Interviewer: The target is a plasmid stabilization protein from the Patescibacteria group: MYRYAFREQALKDIKKLPKDVQIRILKKLDYFVSTDNPLQFADRLINFEIGTYRYRIGNYRVIFDLEEEVVVVITLGHCREIYR

The starting binder is an antibody Fv, numbered sequentially along each chain: VH: EVQLVQSGAEVKKPGESLKISCKGSGYTSKHIVIGWVRQMPGKGLEWMGYIKIGDSKTRYSEKFKVQVTISADKSISTAYLQWSSLKASDTAMYYCARSYYFKGELEPYDVWGQGTLVTVSS VL: DIVMTQTPLSLSVTPGQPASISCRSSQSVLNSDGFNLLHWYLQKPGQSPQLLIYEADNFISGVPDRFSGSGSGTDFTLKISRVEAEDVGVYYCMQNLDNIVTFGQGTKVEIK

The predicted pose of the binder on its target:
Amino acid sequence: MYRYAFREQALKDIKKLPKDVQIRILKKLDYFVSTDNPLQFADRLINFEIGTYRYRIGNYRVIFDLEEEVVVVITLGHCREIYR
Amino acid sequence: EVQLVQSGAEVKKPGESLKISCKGSGYTSKHIVIGWVRQMPGKGLEWMGYIKIGDSKTRYSEKFKVQVTISADKSISTAYLQWSSLKASDTAMYYCARSYYFKGELEPYDVWGQGTLVTVSS
Amino acid sequence: DIVMTQTPLSLSVTPGQPASISCRSSQSVLNSDGFNLLHWYLQKPGQSPQLLIYEADNFISGVPDRFSGSGSGTDFTLKISRVEAEDVGVYYCMQNLDNIVTFGQGTKVEIK
Repeated sequence: MYRYAFREQALKDIKKLPKDVQIRILKKLDYFVSTDNPLQFADRLINFEIGTYRYRIGNYRVIFDLEEEVVVVITLGHCREIYR
Repeated sequence: EVQLVQSGAEVKKPGESLKISCKGSGYTSKHIVIGWVRQMPGKGLEWMGYIKIGDSKTRYSEKFKVQVTISADKSISTAYLQWSSLKASDTAMYYCARSYYFKGELEPYDVWGQGTLVTVSS
Repeated sequence: DIVMTQTPLSLSVTPGQPASISCRSSQSVLNSDGFNLLHWYLQKPGQSPQLLIYEADNFISGVPDRFSGSGSGTDFTLKISRVEAEDVGVYYCMQNLDNIVTFGQGTKVEIK
């Protein structure tokens, strides 16, 4: 049905996080894409050049585009750092 | 287009058995959970329990653990709530609701059936 | 056996005025991953419940921005900044810590 994929930058971003945080983020992404509407959990970003949508997972933000049935993760990070 | 379609209203007498159903619109994941929620007339929501569709394992509220049986038939995407002997106090609206179970954690219910009204009276 | 207590149980609001609903748990609903497993549902008259807010302050898509959720641990609040006719119904908080679900008693919101 739906699935997710990581672009190169997003892979770099997640690998530098603590392992327990990586597990939490991936667990929530798995949940969201298992539903019939993954966008029900997302904010739409207005005038944001990097991506169209954002998930909030604890103190972390996951920026993505939806391409057909794929949640394409562009970047992610701590909410205090991701917008710099 | 995910839907949960419940079986129709039931009028029963005390002591009769009953099995009501909740049919999903397809299997999309082994992680699917179907929960059951009671709402007595004019009252709030009461969680009864759930079944994990992938392995048929159940979890019950302590209040309902002895009173009902939750089951499922994966081949037809259907979960069931069952009483062996109804009481007048079982008169209520019964909802099924879908959630997911990932690595030991239940997620909140995100899709609900339309409800099945069960009336138990002499 | 986490008991969820809502206040008030009933709210009669002039259209356009704010509303605030409190939900308190008998013990913390913060899980080991740091998520507050507290969710808000709305049951409109004659309808099934629908999920509005999950994990305290995350909105389901399509929920108007006049809704907000806040709180942590044992104390949670749902606010509606300007109540509209479509907001009437019964609001429930729900927790699912350790895979056991309990609901609050519900708060009925009406327009006067």

Where does it sit?

Designer: Mostly on a helical surface, where target R24, K27 and K28 form a basic patch beside Y31, followed by S34, T35, D36, Q40 and F41. The heavy-chain CDR3 covers target Y31, while the light chain reaches target R24, K28 and F41. All structures and binding outcomes here are computed predictions, and none has been measured.

Interviewer: What happens with heavy-chain Y100G, in CDR3?

Designer: It is predicted to bind far more weakly. The tyrosine rests against target Y31, S34 and T35 and hydrogen-bonds to the S34 backbone. Glycine has no side chain to do either job, and the model cannot place the variant reliably. The starting antibody remains the working design.

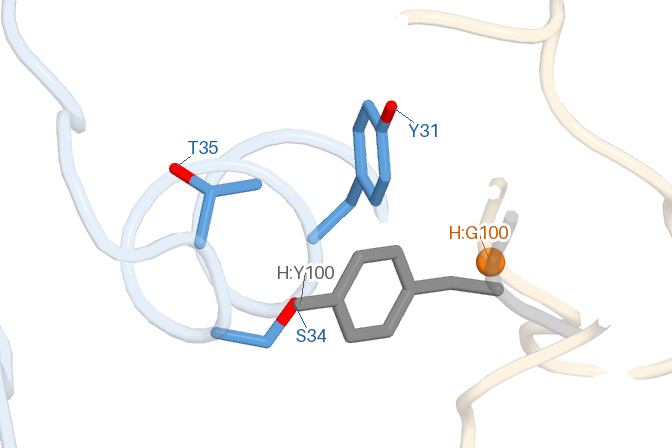
Heavy-chain Y100G beside target Y31, S34 and T35, with the old side chain gray, the new residue orange and target residues blue. Dashes in these pictures mark polar contacts in a single prediction; a bond that most other predictions lack is treated as absent in the text.

Interviewer: And light-chain D33Q, in CDR1?

Designer: It ranks about the same and is not kept. Glutamine still lies against target R24, although a hydrogen bond from the light-chain backbone to that arginine disappears. That bond seems to count for little.

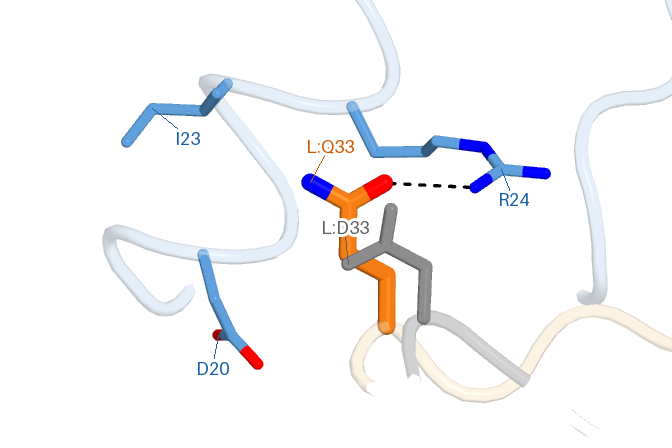
Light-chain D33Q with target D20, I23 and R24.

Interviewer: What about heavy-chain Y100H + light-chain I60L?

Designer: Predicted binding is essentially unchanged, so the working design stays. Histidine keeps a ring against target Y31 and T35 but loses S34, while the leucine, in light-chain CDR2, touches target Q40 instead of F41. A smaller polar ring may be tolerable, though the two mutations could be offsetting each other.

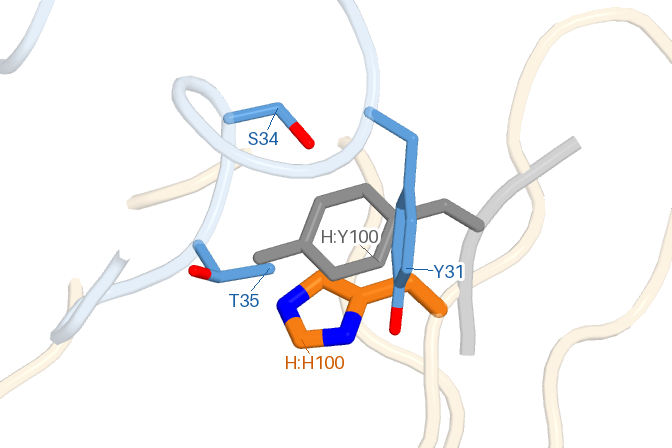
Heavy-chain Y100H with target Y31, S34 and T35.

Interviewer: How does light-chain N58Y fare?

Designer: It is a poorer predicted binder and is dropped. This CDR2 asparagine only grazes target R56, and the tyrosine variant has no dependable placement. The ring may be too bulky, but the contacts do not establish that.

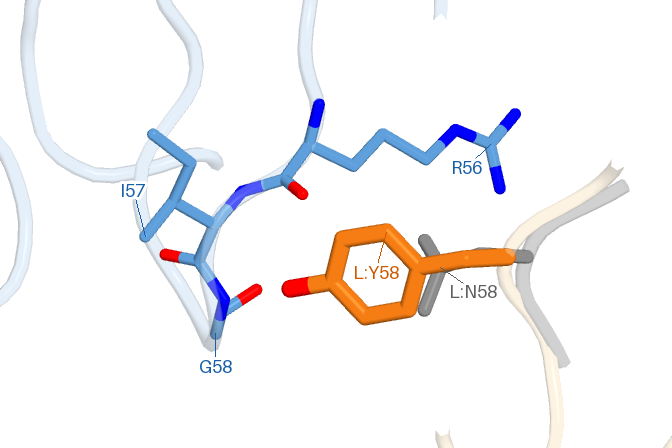
Light-chain N58Y, laid onto the earlier design's pose, with target R56, I57 and G58.

Interviewer: Heavy-chain E107K reverses a charge in CDR3. What follows?

Designer: It is predicted to bind more tightly and becomes the working design. Lysine keeps the glutamate's contact with target Y31 but gives up its salt bridge to target K28, and the antibody shifts. Heavy-chain E105 loses its salt bridge to target K27, and light-chain D33 its backbone bond to target R24.

In exchange, light-chain F35 moves from target K28 to K27, light-chain Y54 settles against target K28, and light-chain D57 forms a backbone-to-backbone hydrogen bond with target G58. The benefit probably comes from this new seating, since charge alone would argue against lysine beside a basic patch.

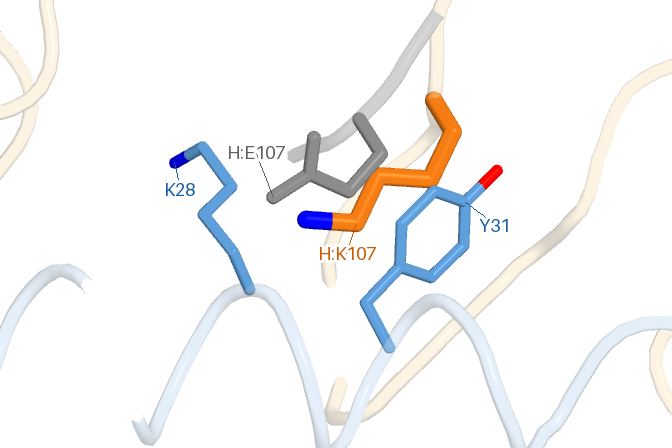
Heavy-chain E107K with target K28 and Y31.

Interviewer: What does heavy-chain D110N do in the same loop?

Designer: It is expected to enhance affinity, and it is carried forward. Aspartate only skims target Y31, Q40 and F41, whereas asparagine hydrogen-bonds to Q40. Heavy-chain Y100 gains a bond to that glutamine too. An amide can donate as well as accept hydrogen bonds, which may suit this spot better than a carboxylate.

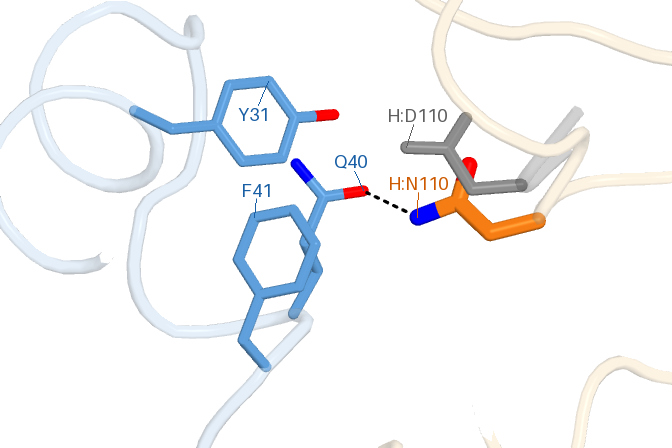
Heavy-chain D110N with target Y31, Q40 and F41.

Interviewer: And light-chain Y54K, in the framework?

Designer: That ranks far worse and is set aside. The tyrosine now lies against target K28 and F32, and with lysine no convincing complex emerges. Plausibly the mutation both removes a broad packing surface and brings a positive charge too near target K28.

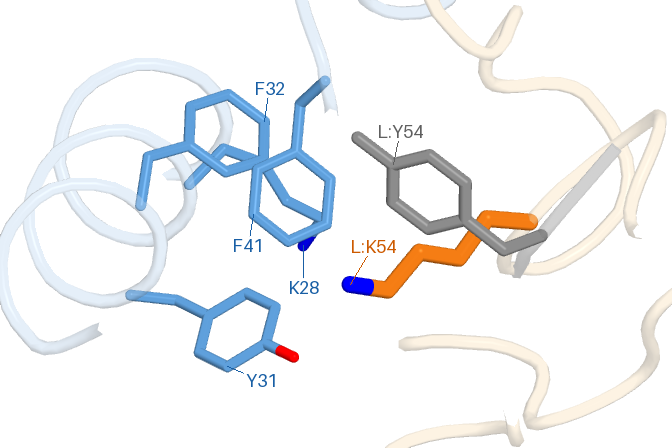
Light-chain Y54K, laid onto the earlier design's pose, with target K28, Y31, F32 and F41.

Interviewer: What comes of heavy-chain Y100F?

Designer: By the model, it is much less likely to bind, so tyrosine stays. In this working design, the tyrosine contacts target Y31 and T35 and hydrogen-bonds to D36 and Q40. Phenylalanine lacks only the hydroxyl, yet its binding position is left uncertain, suggesting that those bonds help anchor the loop.

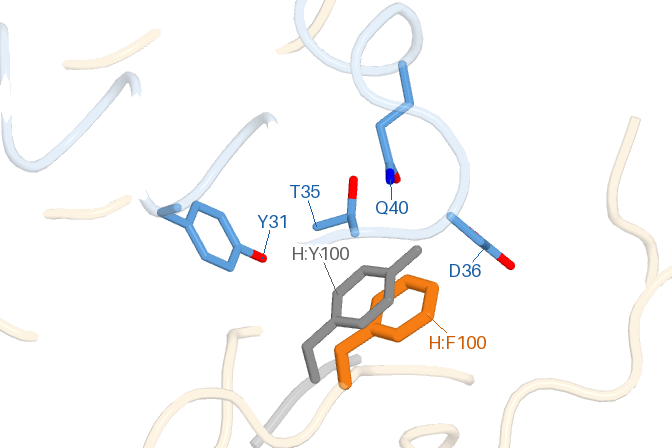
Heavy-chain Y100F with target Y31, T35, D36 and Q40.

Interviewer: How about light-chain F59D, in CDR2?

Designer: It is expected to reduce affinity and is not adopted. Phenylalanine lies along target R56, and their backbones share a hydrogen bond. Aspartate replaces both contacts with a salt bridge to that arginine, but also approaches the negative target D43. The antibody shifts and, among other changes, heavy-chain Y100 loses its bond to target Q40. The charge pairing apparently cannot repay those costs.

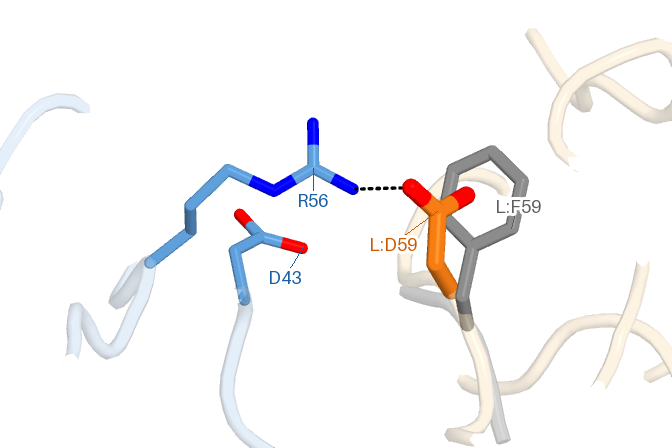
Light-chain F59D with target D43 and R56, the old binder laid onto the new pose.

Interviewer: What is the result of heavy-chain F102Y + light-chain Y54W?

Designer: The pair gives a better predicted binder, and both enter the working design. In heavy-chain CDR3, the new tyrosine keeps target Y31 and S34 but lets go of D30. The light-chain tryptophan holds target K28 and F32 and extends to Y31. Its larger ring may cover the helix more fully, but neither mutation is tried alone, so the credit cannot be divided.

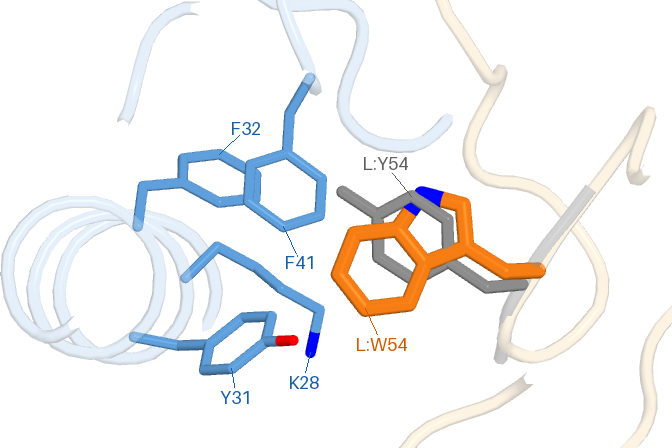
Light-chain Y54W with target K28, Y31, F32 and F41.

Interviewer: And heavy-chain Y102V + K107M?

Designer: Together they are predicted to bind far more weakly, and neither is kept. Both positions still touch target Y31, but valine no longer reaches target S34. Light-chain W54 also leaves target Y31, and heavy-chain Y100 loses its bond to target Q40. Gains elsewhere, including a salt bridge from heavy-chain K103 to target D30, seem insufficient. Either mutation, or both, could be responsible.

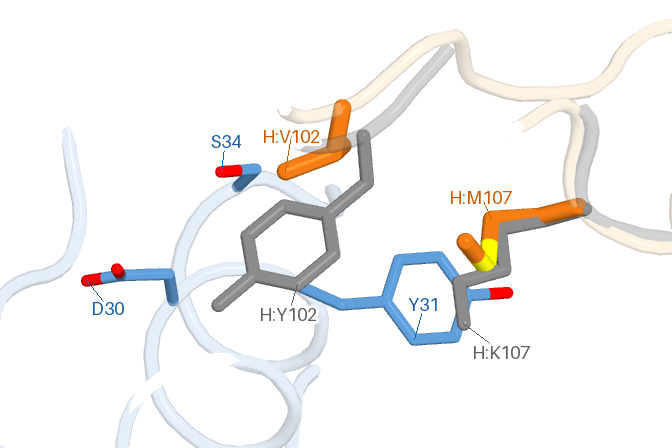
Heavy-chain Y102V + K107M with target D30, Y31 and S34, the old binder laid onto the new pose.

Interviewer: What does heavy-chain Y100F do on the current working design?

Designer: It ranks worse, and tyrosine is retained. Tyrosine touches target Y31, T35, D36 and Q40, hydrogen-bonding to the last two, while phenylalanine keeps only T35. With the earlier glycine and histidine trials, this suggests a preference for a ring that can also hydrogen-bond.

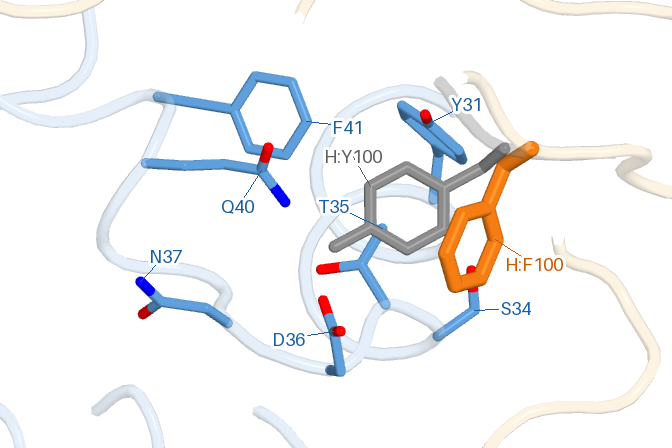
Heavy-chain Y100F with target Y31, S34, T35, D36, N37, Q40 and F41.

Interviewer: And light-chain F59D in this setting?

Designer: It is a far poorer predicted binder and is discarded. Phenylalanine still provides packing and a backbone bond to target R56. Losing them may be the cause, but the modelled aspartate complex is too uncertain to read contacts from.

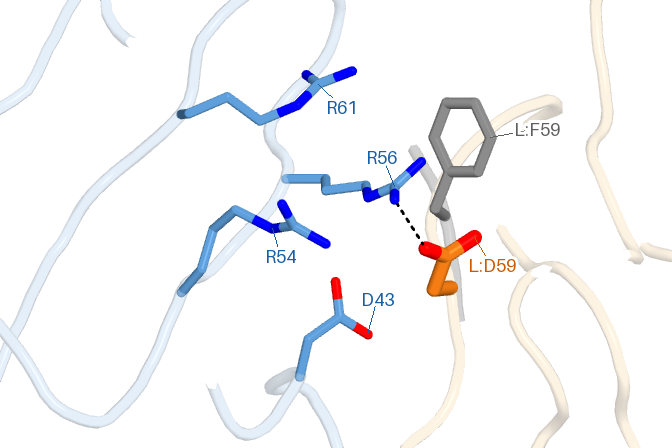
Light-chain F59D with target D43, R54, R56 and R61.

Interviewer: What about the neighboring mutation, light-chain I60Y?

Designer: The model makes it more likely to bind, and it joins the working design. The backbone hydrogen bond to target R56 survives, and tyrosine adds a bond to the backbone of target Q40, which an isoleucine side chain cannot make. Light-chain S61 now leans on target F41 and trades packing against target A42 for a hydrogen bond to its backbone. These bonds may secure CDR2 along this stretch.

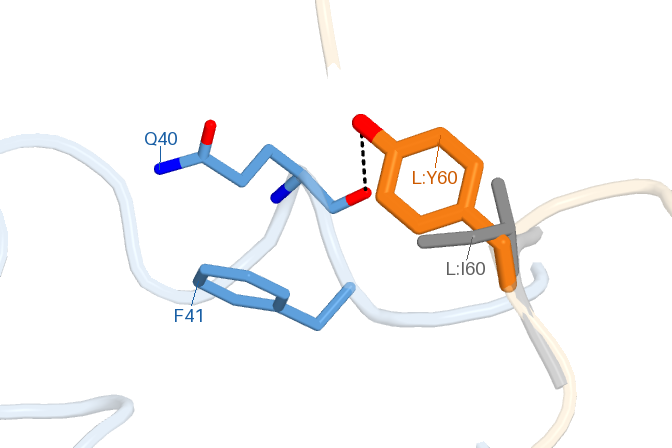
Light-chain I60Y with target Q40 and F41.

Interviewer: How does heavy-chain G26R, in CDR1, compare?

Designer: No real change in affinity is expected, and glycine stays. Neither residue makes a consistent contact with the target, so the added charge presumably has little to act on.

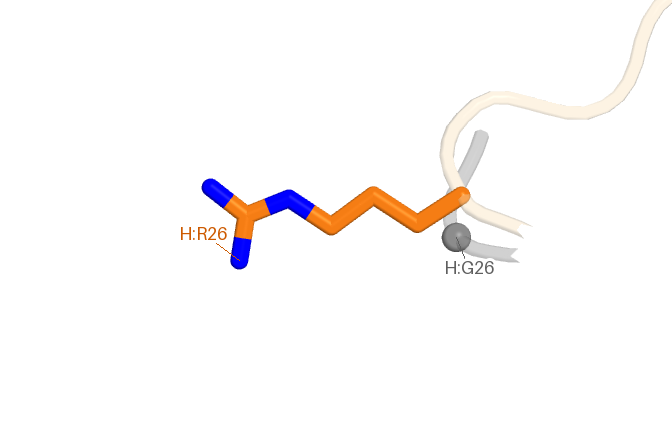
Heavy-chain G26R, with no target residue close enough to be drawn.

Interviewer: And light-chain D57S, in CDR2?

Designer: It ranks about level and is not carried forward. Aspartate forms a salt bridge with target R24 and touches target G58, whereas serine only brushes G58. Light-chain N58 also loses its hydrogen bond to target R24. The contacts do not explain why these losses cost so little.

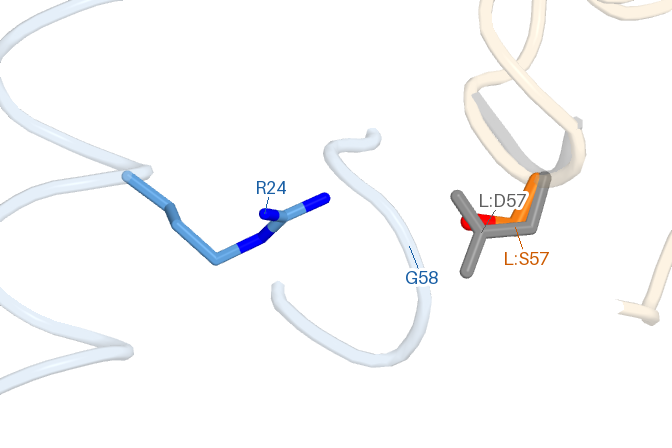
Light-chain D57S with target R24 and G58.

Interviewer: What happens with light-chain F59R?

Designer: Weaker binding is predicted, so phenylalanine remains. Arginine still lies against target R56, but the backbone bond is gone and its positive charge sits near target R56 and R61. With target D43 also nearby, either charge can meet repulsion here, which may be why the neutral ring fares better.

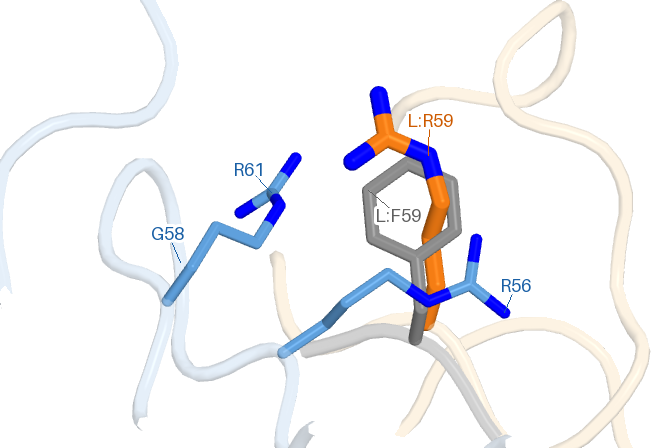
Light-chain F59R with target R56, G58 and R61.

Interviewer: And heavy-chain N110D + light-chain F59R?

Designer: That combination is expected to reduce affinity greatly and is rejected. Aspartate loses the asparagine's hydrogen bond to target Q40, while arginine loses the phenylalanine's hold on target R56 and faces like charges at target R54 and R56. The antibody shifts, gaining heavy-chain contacts around target S34 and D36 but losing light-chain packing on target K27 and K28. Earlier single mutations suggest that both contribute.

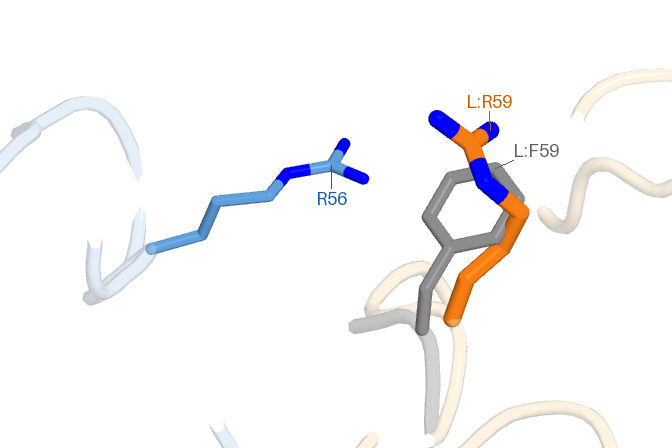
Light-chain F59R with target R56, the old binder laid onto the new pose.

Interviewer: Which design ranks highest overall?

Designer: The one carrying heavy-chain F102Y + E107K + D110N and light-chain Y54W + I60Y. It is predicted to bind far more tightly than the start, with a confidently modelled interface. Its sequence is: VH: EVQLVQSGAEVKKPGESLKISCKGSGYTSKHIVIGWVRQMPGKGLEWMGYIKIGDSKTRYSEKFKVQVTISADKSISTAYLQWSSLKASDTAMYYCARSYYYKGELKPYNVWGQGTLVTVSS VL: DIVMTQTPLSLSVTPGQPASISCRSSQSVLNSDGFNLLHWYLQKPGQSPQLLIWEADNFYSGVPDRFSGSGSGTDFTLKISRVEAEDVGVYYCMQNLDNIVTFGQGTKVEIK

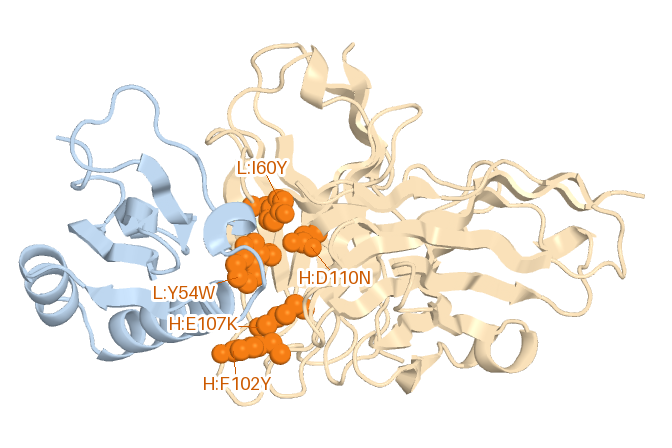
The whole final complex, with the target pale blue, the binder pale orange and side chains that differ from the start as orange spheres.

Interviewer: So what does this target want from a binder?

Designer: The predictions favor aromatic packing around target Y31, supported by hydrogen bonds to target D36 and Q40. Heavy-chain Y100 supplies both, and the neutral amide of heavy-chain N110 adds a bond to target Q40. Heavy-chain Y102 and light-chain W54 are favored as a pair, and lysine is preferred to glutamate at heavy-chain 107. In light-chain CDR2, they favor F59 as an uncharged ring against target R56, and Y60 as a polar ring reaching the backbone of target Q40.

They argue against glycine or phenylalanine at heavy-chain 100, heavy-chain Y102V + K107M, lysine at light-chain 54, tyrosine at light-chain 58 and either charge at light-chain 59. Although the site is rich in charged residues, a salt bridge gained or lost is a poor guide to predicted affinity here, and well-placed rings and hydrogen bonds appear to matter more.